A binder for this site on a YbaK/aminoacyl-tRNA synthetase-associated domain-containing protein faces mixed chemistry. Lysine and arginine side chains lie among aromatic rings, small hydrophobic residues and exposed backbone. The problem is to cover the nonpolar surface without taking water from polar groups that then have no partner.

Target sequence: MNTQDLYENNIKLLKSLNVQFKECTSEPVLSYETAEKVRKEFGLTGTESKSLFLKAKDGKYYMFVSVEGKRADFEKIKDKLGVKISVASQEELKSQTGCEPYCAIPFGYPKEITILIDPEIYNQQKFIFSPGPTEKTIEIAGKDVEIIFSALPNNKIRL

The starting design, a 75-residue minibinder: SELTEAERVEEIIYGVIQDGQYFPGKEQAIKDLEDVLKKHPEYPRYSETLEKVKGMSLEEFIAFMEEMRKKAEED

Predicted structure:
Amino acid sequence: MNTQDLYENNIKLLKSLNVQFKECTSEPVLSYETAEKVRKEFGLTGTESKSLFLKAKDGKYYMFVSVEGKRADFEKIKDKLGVKISVASQEELKSQTGCEPYCAIPFGYPKEITILIDPEIYNQQKFIFSPGPTEKTIEIAGKDVEIIFSALPNNKIRL
Amino acid sequence: SELTEAERVEEIIYGVIQDGQYFPGKEQAIKDLEDVLKKHPEYPRYSETLEKVKGMSLEEFIAFMEEMRKKAEED
Repeated sequence: MNTQDLYENNIKLLKSLNVQFKECTSEPVLSYETAEKVRKEFGLTGTESKSLFLKAKDGKYYMFVSVEGKRADFEKIKDKLGVKISVASQEELKSQTGCEPYCAIPFGYPKEITILIDPEIYNQQKFIFSPGPTEKTIEIAGKDVEIIFSALPNNKIRL
Repeated sequence: SELTEAERVEEIIYGVIQDGQYFPGKEQAIKDLEDVLKKHPEYPRYSETLEKVKGMSLEEFIAFMEEMRKKAEED
């Protein structure tokens, strides 16, 4: 799986759910500064997503999905899962999901990856995320976030 | 395995500076460590880690981040 496969999975899902979305093409977004530049250039006013790829001591992989500016509570996650977790390597991120290093995405990766949902993602007016390729940015209405995550084949754990 | 106090502090700090959407870079990591230090003055080793990071080249910082990730994974 590569970023093009992730992109196709994202677009297919959005279209199949009749979710309207704004798609922007830009220089690669590899920093917070570039993400802000893209938001200003394209008039995006939504909240940026944040994803962090985690590995549990039992070898299972999780994607923590939240909003920019929020920290993962590793102790809370450990208590919820019953197992210690740590940040997975960038090599593991790429091999397990197809994401570029340091560019984890909220959805579109294999169903074997369990999603740890910060429910704050459901409280946004608009939601901004990457569909895989670092040159692409998508914005959707906040009301559609729960529709998307409910339809995903991945196991989901609400934090 | 049992972590020393210094190793526990480094693991916590590593979690703070790795907890981002993008590669943080040295400047952002310093800012995050300063924020943690303000909230947790009882952890004097945060100052030591902050000074270490300030003194690193970008290449040294990247190696430090991977070293800390491996330590956290092994525990």

All structures and binding effects here are computed, and none has been measured. Target residues are marked as such, and all others belong to the binder.

## Candidate 1: D19Y and R69W

Together, D19Y and R69W are predicted to impair binding severely. In the starting design, D19 on helix 1 forms a salt bridge with target K50 and a hydrogen bond to the backbone of target A72, while R69 on helix 4 rests on target V87 and S89. The changes replace both charges with bulky rings, but the candidate cannot be placed reliably, and their effects cannot be separated.

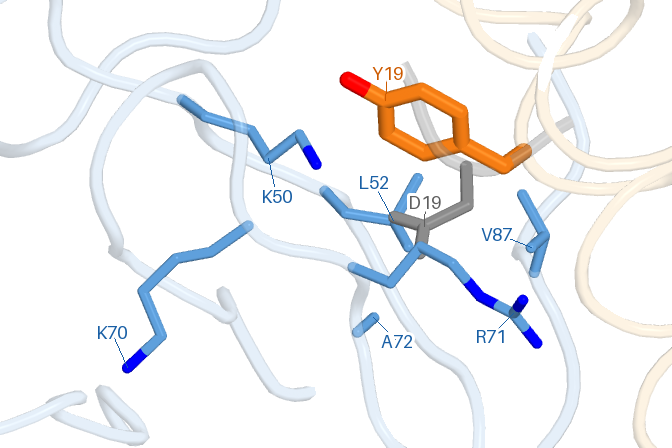
D19Y near target K50, L52, R71 and A72, with the old side chain gray, the new one orange and target residues blue. These views use one predicted model apiece and draw its polar contacts as dashes; some don't hold up in repeat predictions, and the text doesn't count them.

## Candidate 2: Q18R

Q18R, on helix 1, is expected to hurt. The glutamine only grazes target L52 and V87. Arginine settles against target V87, but the hydrogen bond from the V16 backbone to target R71 disappears, which may outweigh the added packing.

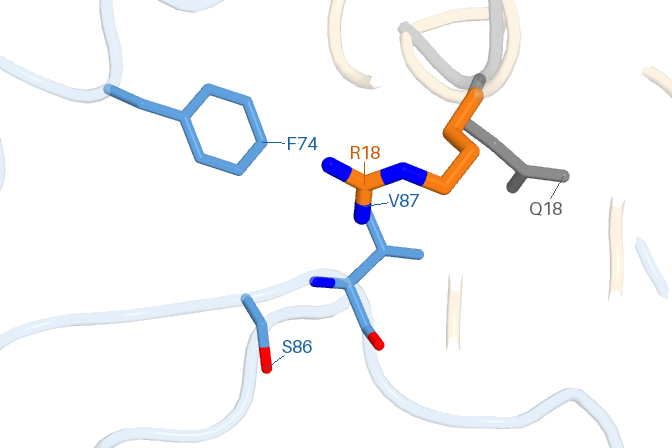
Q18R beside target F74, S86 and V87.

## Candidate 3: R69L

R69L is predicted to impair binding greatly. Arginine lies along target V87 and S89, whereas the leucine version yields no dependable model of the complex. A shorter, branched side chain may lack the reach or the polar tip this surface calls for.

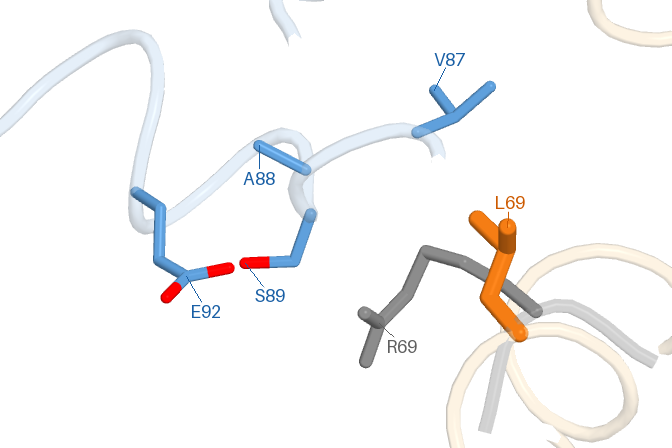
R69L near target V87, A88 and S89.

## Candidate 4: F23G

In the loop after helix 1, F23G is expected to hurt. It removes the ring that touches target Y102, and the binder's placement becomes uncertain. Lost packing and a floppier loop are both plausible causes.

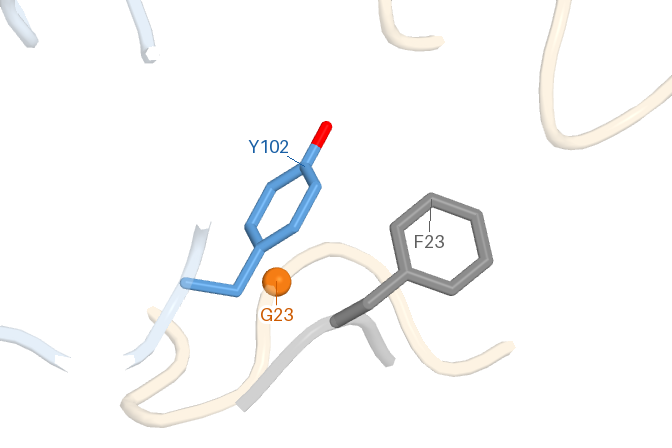
F23G next to target Y102.

## Candidate 5: Q21E and E73K

Combining Q21E with E73K is expected to hurt badly. Q21 on helix 1 hydrogen-bonds to the backbone of target S51 and A104, and E73 on helix 4 forms a salt bridge with target K55. No reliable pose emerges. Glutamate cannot donate hydrogen bonds as glutamine does, and lysine would face a like charge, so either could be responsible.

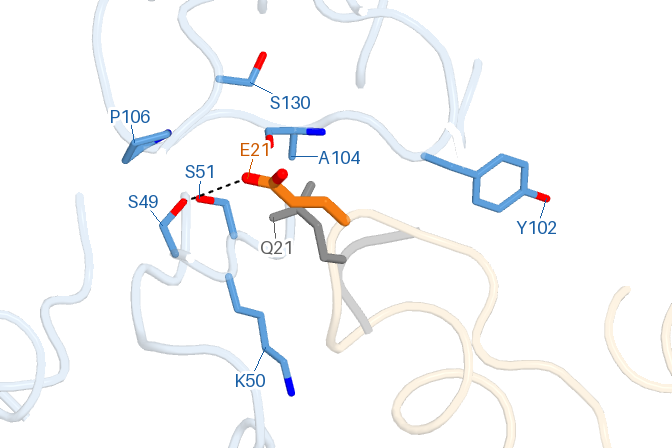
Q21E among target K50, S51, Y102 and A104.

## Candidate 6: D19P and E73K

D19P with E73K is predicted to impair binding sharply. The pair removes the acidic partners of target K50 and K55, and proline may also distort helix 1. The new contacts are too uncertain to show which matters more.

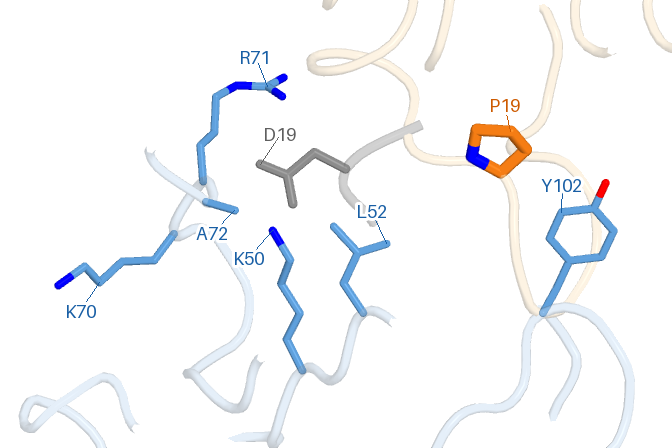
D19P laid onto the earlier pose, near target K50, R71 and A72.

## Candidate 7: Y22I and I62Q

Together, Y22I and I62Q are predicted to improve binding. Y22 on helix 1 lies against target V29, L30, S31, Y32 and A35, while the smaller isoleucine sits against target K50. On helix 4, I62 has no lasting contact, and Q62 just brushes target Y102.

The binder also shifts. Q18 now meets target L52 and A72 and hydrogen-bonds to the latter's backbone, F23 moves onto target L30, S31 and Y32, and V16 and D19 give up some contacts. The gain may come from this new seating, though neither change can be credited alone. Both are carried forward in the current lead.

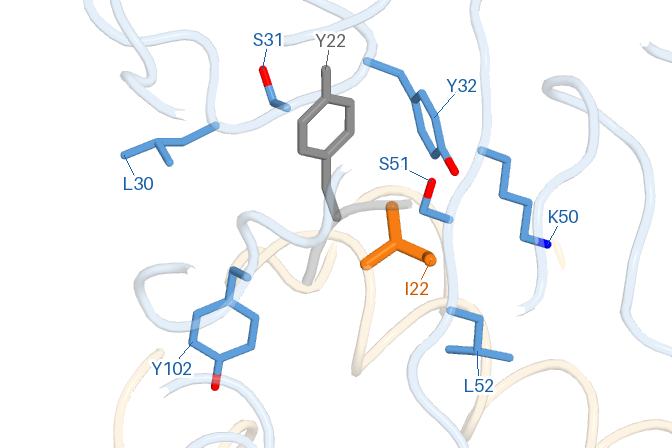
Y22I with target L30, Y32, K50 and L52.

## Candidate 8: F23P

Relative to the current lead, F23P is expected to hurt severely. It takes the ring away from target L30, S31 and Y32, and no convincing bound arrangement is found. Proline probably covers too little of this patch and may bend the loop unfavorably.

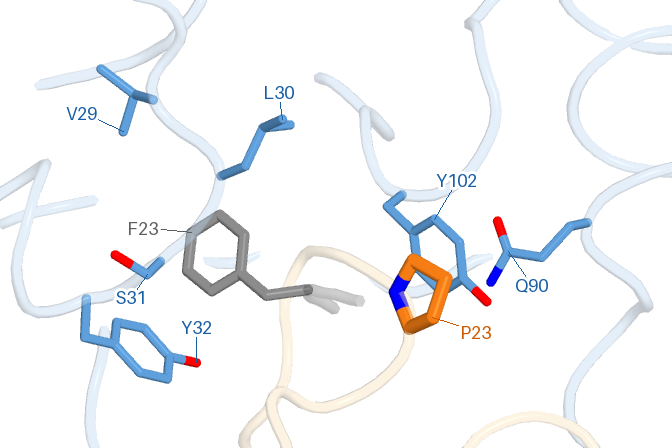
F23P laid onto the earlier pose, beside target L30, S31 and Y32.

## Candidate 9: I22E

I22E is predicted to impair binding. Glutamate touches target K50 as isoleucine does, but makes no salt bridge with it. Q62 gains contact with target Y102, while the Q21 backbone loses its hydrogen bond to target Q90. Position 22 may be meeting the lysine's hydrocarbon stem, where a charge is poorly accommodated.

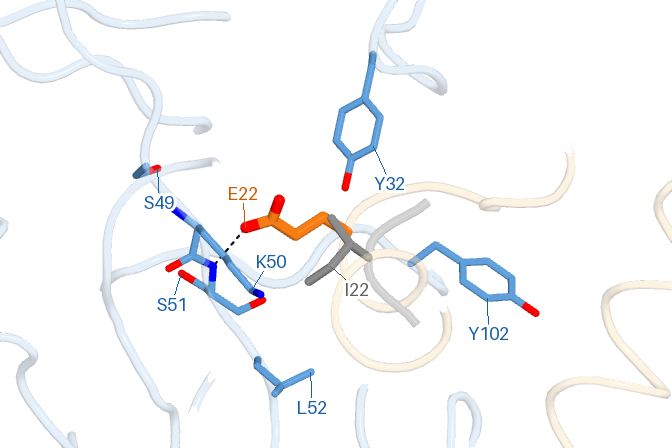
I22E near target K50, S51 and L52.

## Candidate 10: F23M

The change F23M is expected to hurt. Methionine still lies on target L30, S31 and Y32, and Q21 even gains hydrogen bonds to the backbone of target F53 and A88. The contacts do not explain the result, although a flexible chain may fit less snugly than a flat ring.

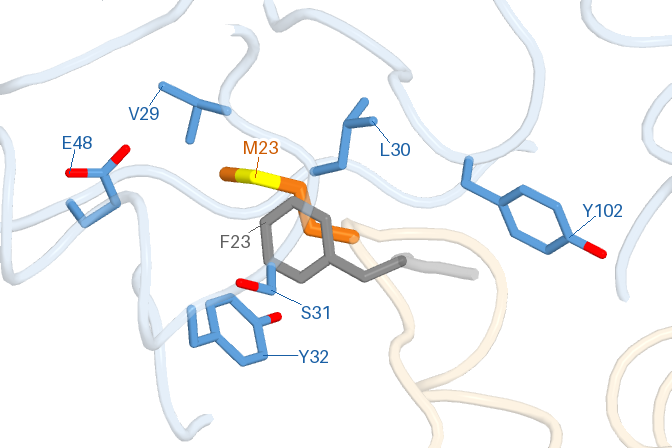
F23M against target L30, S31 and Y32.

## Candidate 11: P24F

P24F, in the same loop, is predicted to impair binding. Proline touches target L30 and Y102, whereas phenylalanine reaches target S31, Y32 and A35. F23 and Q28 lose contact with target Y32 as E27 gains it, suggesting that the new ring competes with its neighbors for the same surface.

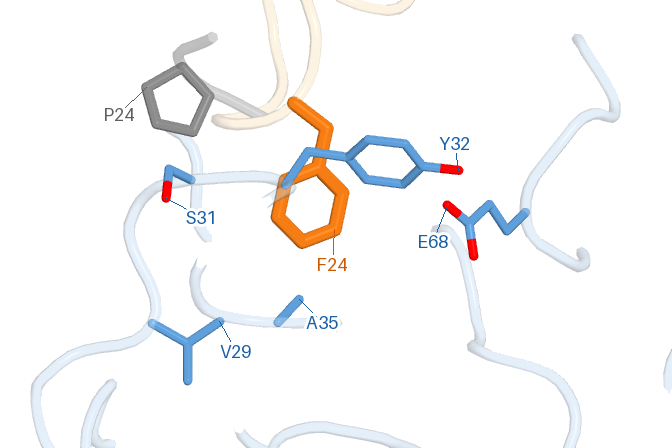
P24F near target S31, Y32 and A35, with the old binder laid onto the new pose.

## Candidate 12: F23D

F23D is expected to hurt greatly. The aspartate residue hydrogen-bonds to the backbone of target L30 and Y32, but retains the ring's packing only at target S31. The binder shifts, Q18 leaves target L52 and A72, and E11 approaches the like charge of target D73. The new hydrogen bonds apparently cannot repay these costs.

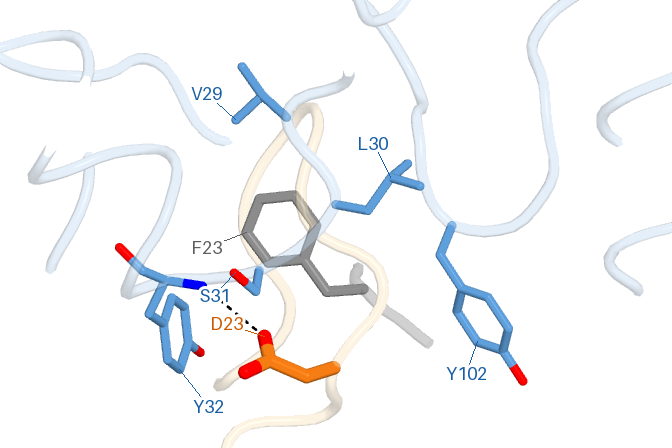
F23D beside target L30, S31 and Y32.

## Candidate 13: R69E

Reversing a charge with R69E is predicted to impair binding severely. In the current lead, R69 stretches along target V87, A88 and S89 and hydrogen-bonds to the backbone of target V87. The variant has no trustworthy pose. Glutamate is shorter, cannot donate that bond and may be repelled by target E92.

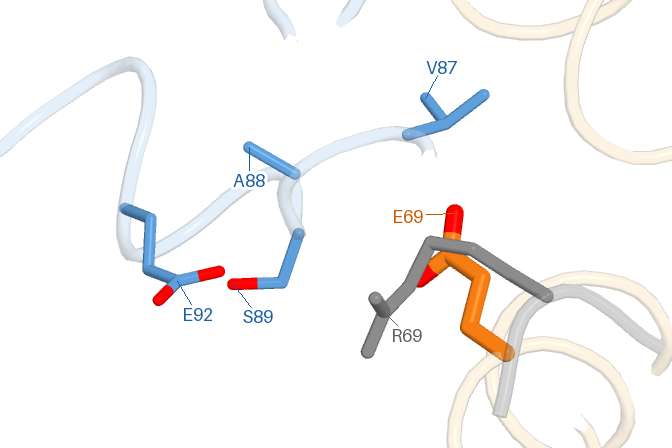
R69E with target V87, A88, S89 and E92.

## Candidate 14: I22D

I22D is expected to hurt. Aspartate keeps isoleucine's contact with target K50, and Q62 settles onto target Y102. As with glutamate, no salt bridge forms, which supports the idea that this spot suits a nonpolar side chain despite the nearby charge.

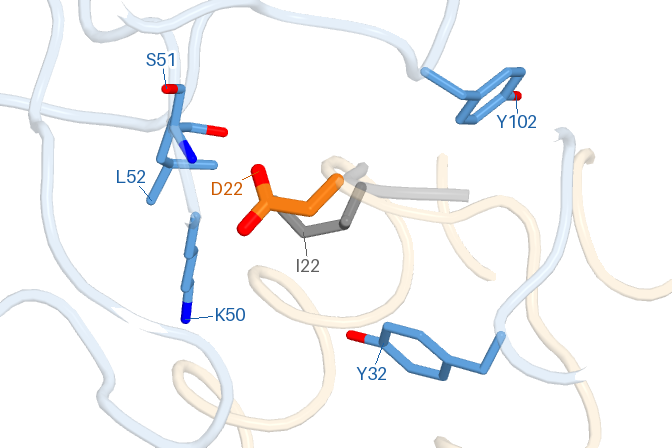
I22D near target Y32, K50 and L52.

## Candidate 15: F23Q

F23Q is predicted to impair binding by a wide margin. Where phenylalanine covers target L30, S31 and Y32, glutamine merely skims target L30 and Y102. The binder moves, separating Q21 from target V87 and Q90, and I22 from target K50. A neutral amide fares as poorly as aspartate, pointing to lost hydrophobic packing more than to charge.

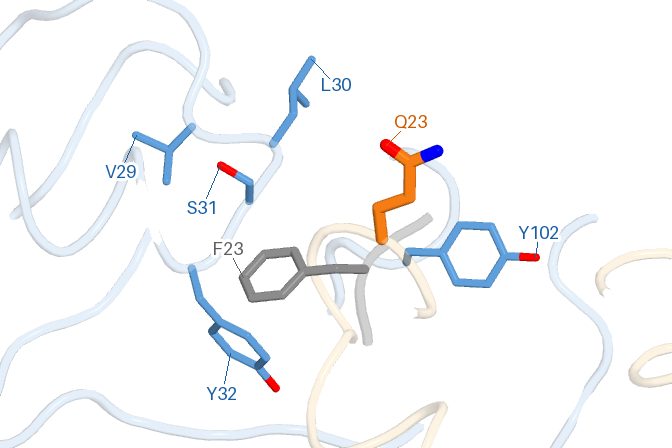
F23Q with target L30, Y32 and Y102.

## Candidate 16: F23I and Q62E

Pairing F23I with Q62E is expected to hurt. Isoleucine holds on to target S31 and Y32 but misses target L30, and position 62 still only grazes target Y102. Y14 and I17 gain packing, while Q21 and I22 lose theirs. Incomplete cover of the patch is a plausible cause, but the two changes are not tested apart.

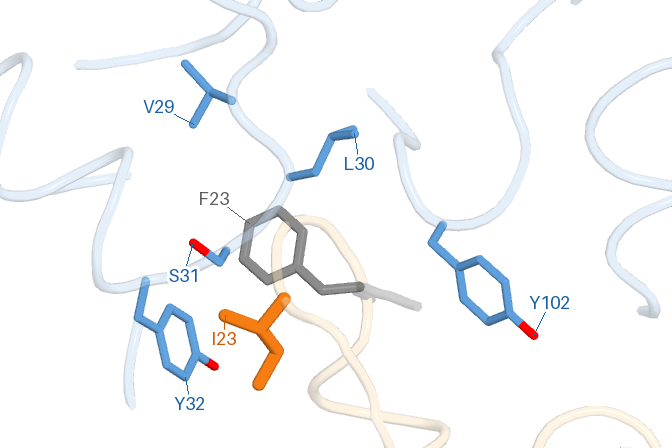
F23I beside target L30, S31 and Y32.

## Candidate 17: I17K and E73F

I17K plus E73F is predicted to impair binding heavily. Lysine puts a charge on helix 1 where I17 lightly touches target V87, and phenylalanine cannot keep the salt bridge from E73 to target K55. With the complex unresolved, either or both may be at fault.

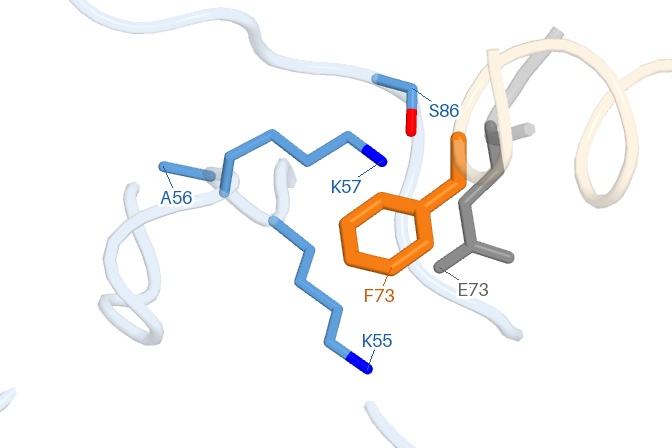
E73F near target K55, K57 and S86.

## Candidate 18: Q21F

Q21F is predicted to improve binding greatly. Phenylalanine gives up glutamine's side-chain hydrogen bond to target Q90, but keeps the backbone bond to that residue and the contact with target V87. Along helix 1, Y14 gains packing against target F74 and a hydrogen bond to the backbone of target V87. The ring probably suits the nonpolar valine better and may help seat the helix. This candidate becomes the current lead.

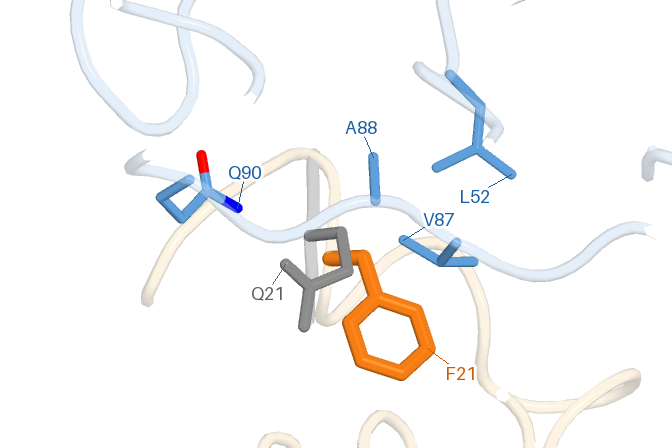
Q21F among target L52, V87, A88 and Q90.

## Candidate 19: F21H and E73P

F21H with E73P is expected to hurt badly. Histidine offers a more polar ring where F21 meets target V87, and proline removes the acid paired with target K55 and may disturb the end of helix 4. The binder cannot be positioned with confidence, and neither change can be singled out.

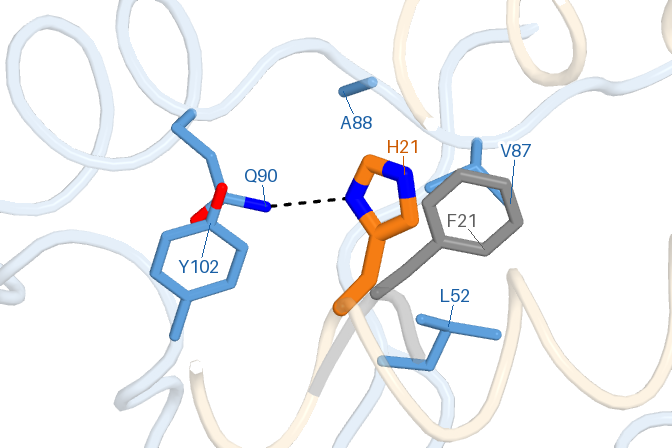
F21H near target L52, V87 and Q90.

## What this target wants

The best design overall carries Y22I, I62Q and Q21F. It is predicted to bind far better than the starting design, with a confidently modelled interface.

Final sequence: SELTEAERVEEIIYGVIQDGFIFPGKEQAIKDLEDVLKKHPEYPRYSETLEKVKGMSLEEFQAFMEEMRKKAEED

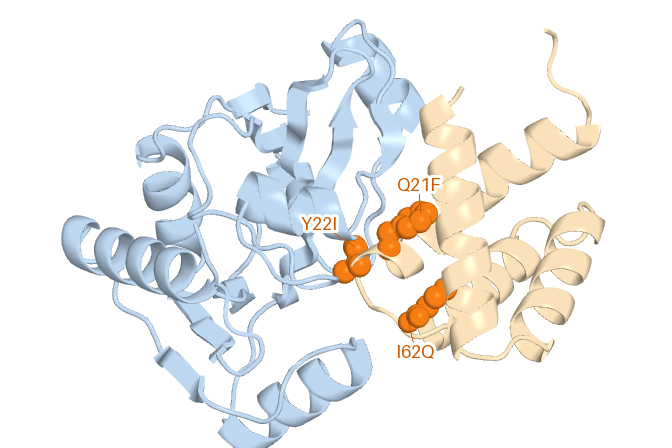
The whole final complex, with the target pale blue, the binder pale orange and the side chains that differ from the start as orange spheres.

The predictions favor a nonpolar stretch where helix 1 runs into its loop: phenylalanine at 21 against target V87, isoleucine at 22 against target K50 and L52, and phenylalanine at 23 across target L30, S31 and Y32. In this pose, other greasy side chains at 23 appear to cost less than polar ones or proline. Beside it, P24 on target Y102 is preferred to a further aromatic ring.

Polar contacts surround this stretch. D19, D32 and E73 pair with target K50, R71 and K55 respectively, although D19 and E73 are changed only in combination and D32 is untested. Y14, Q18 and R69 combine packing with hydrogen bonds to the target's backbone, and arginine at 69 is strongly favored over leucine or glutamate.

The predictions argue against acids at 22, arginine at 18, giving up the ring at 23, and combinations that remove D19 or E73. A nearby target lysine does not by itself call for an acid, and a new hydrogen bond may be worth less than the nonpolar packing it displaces.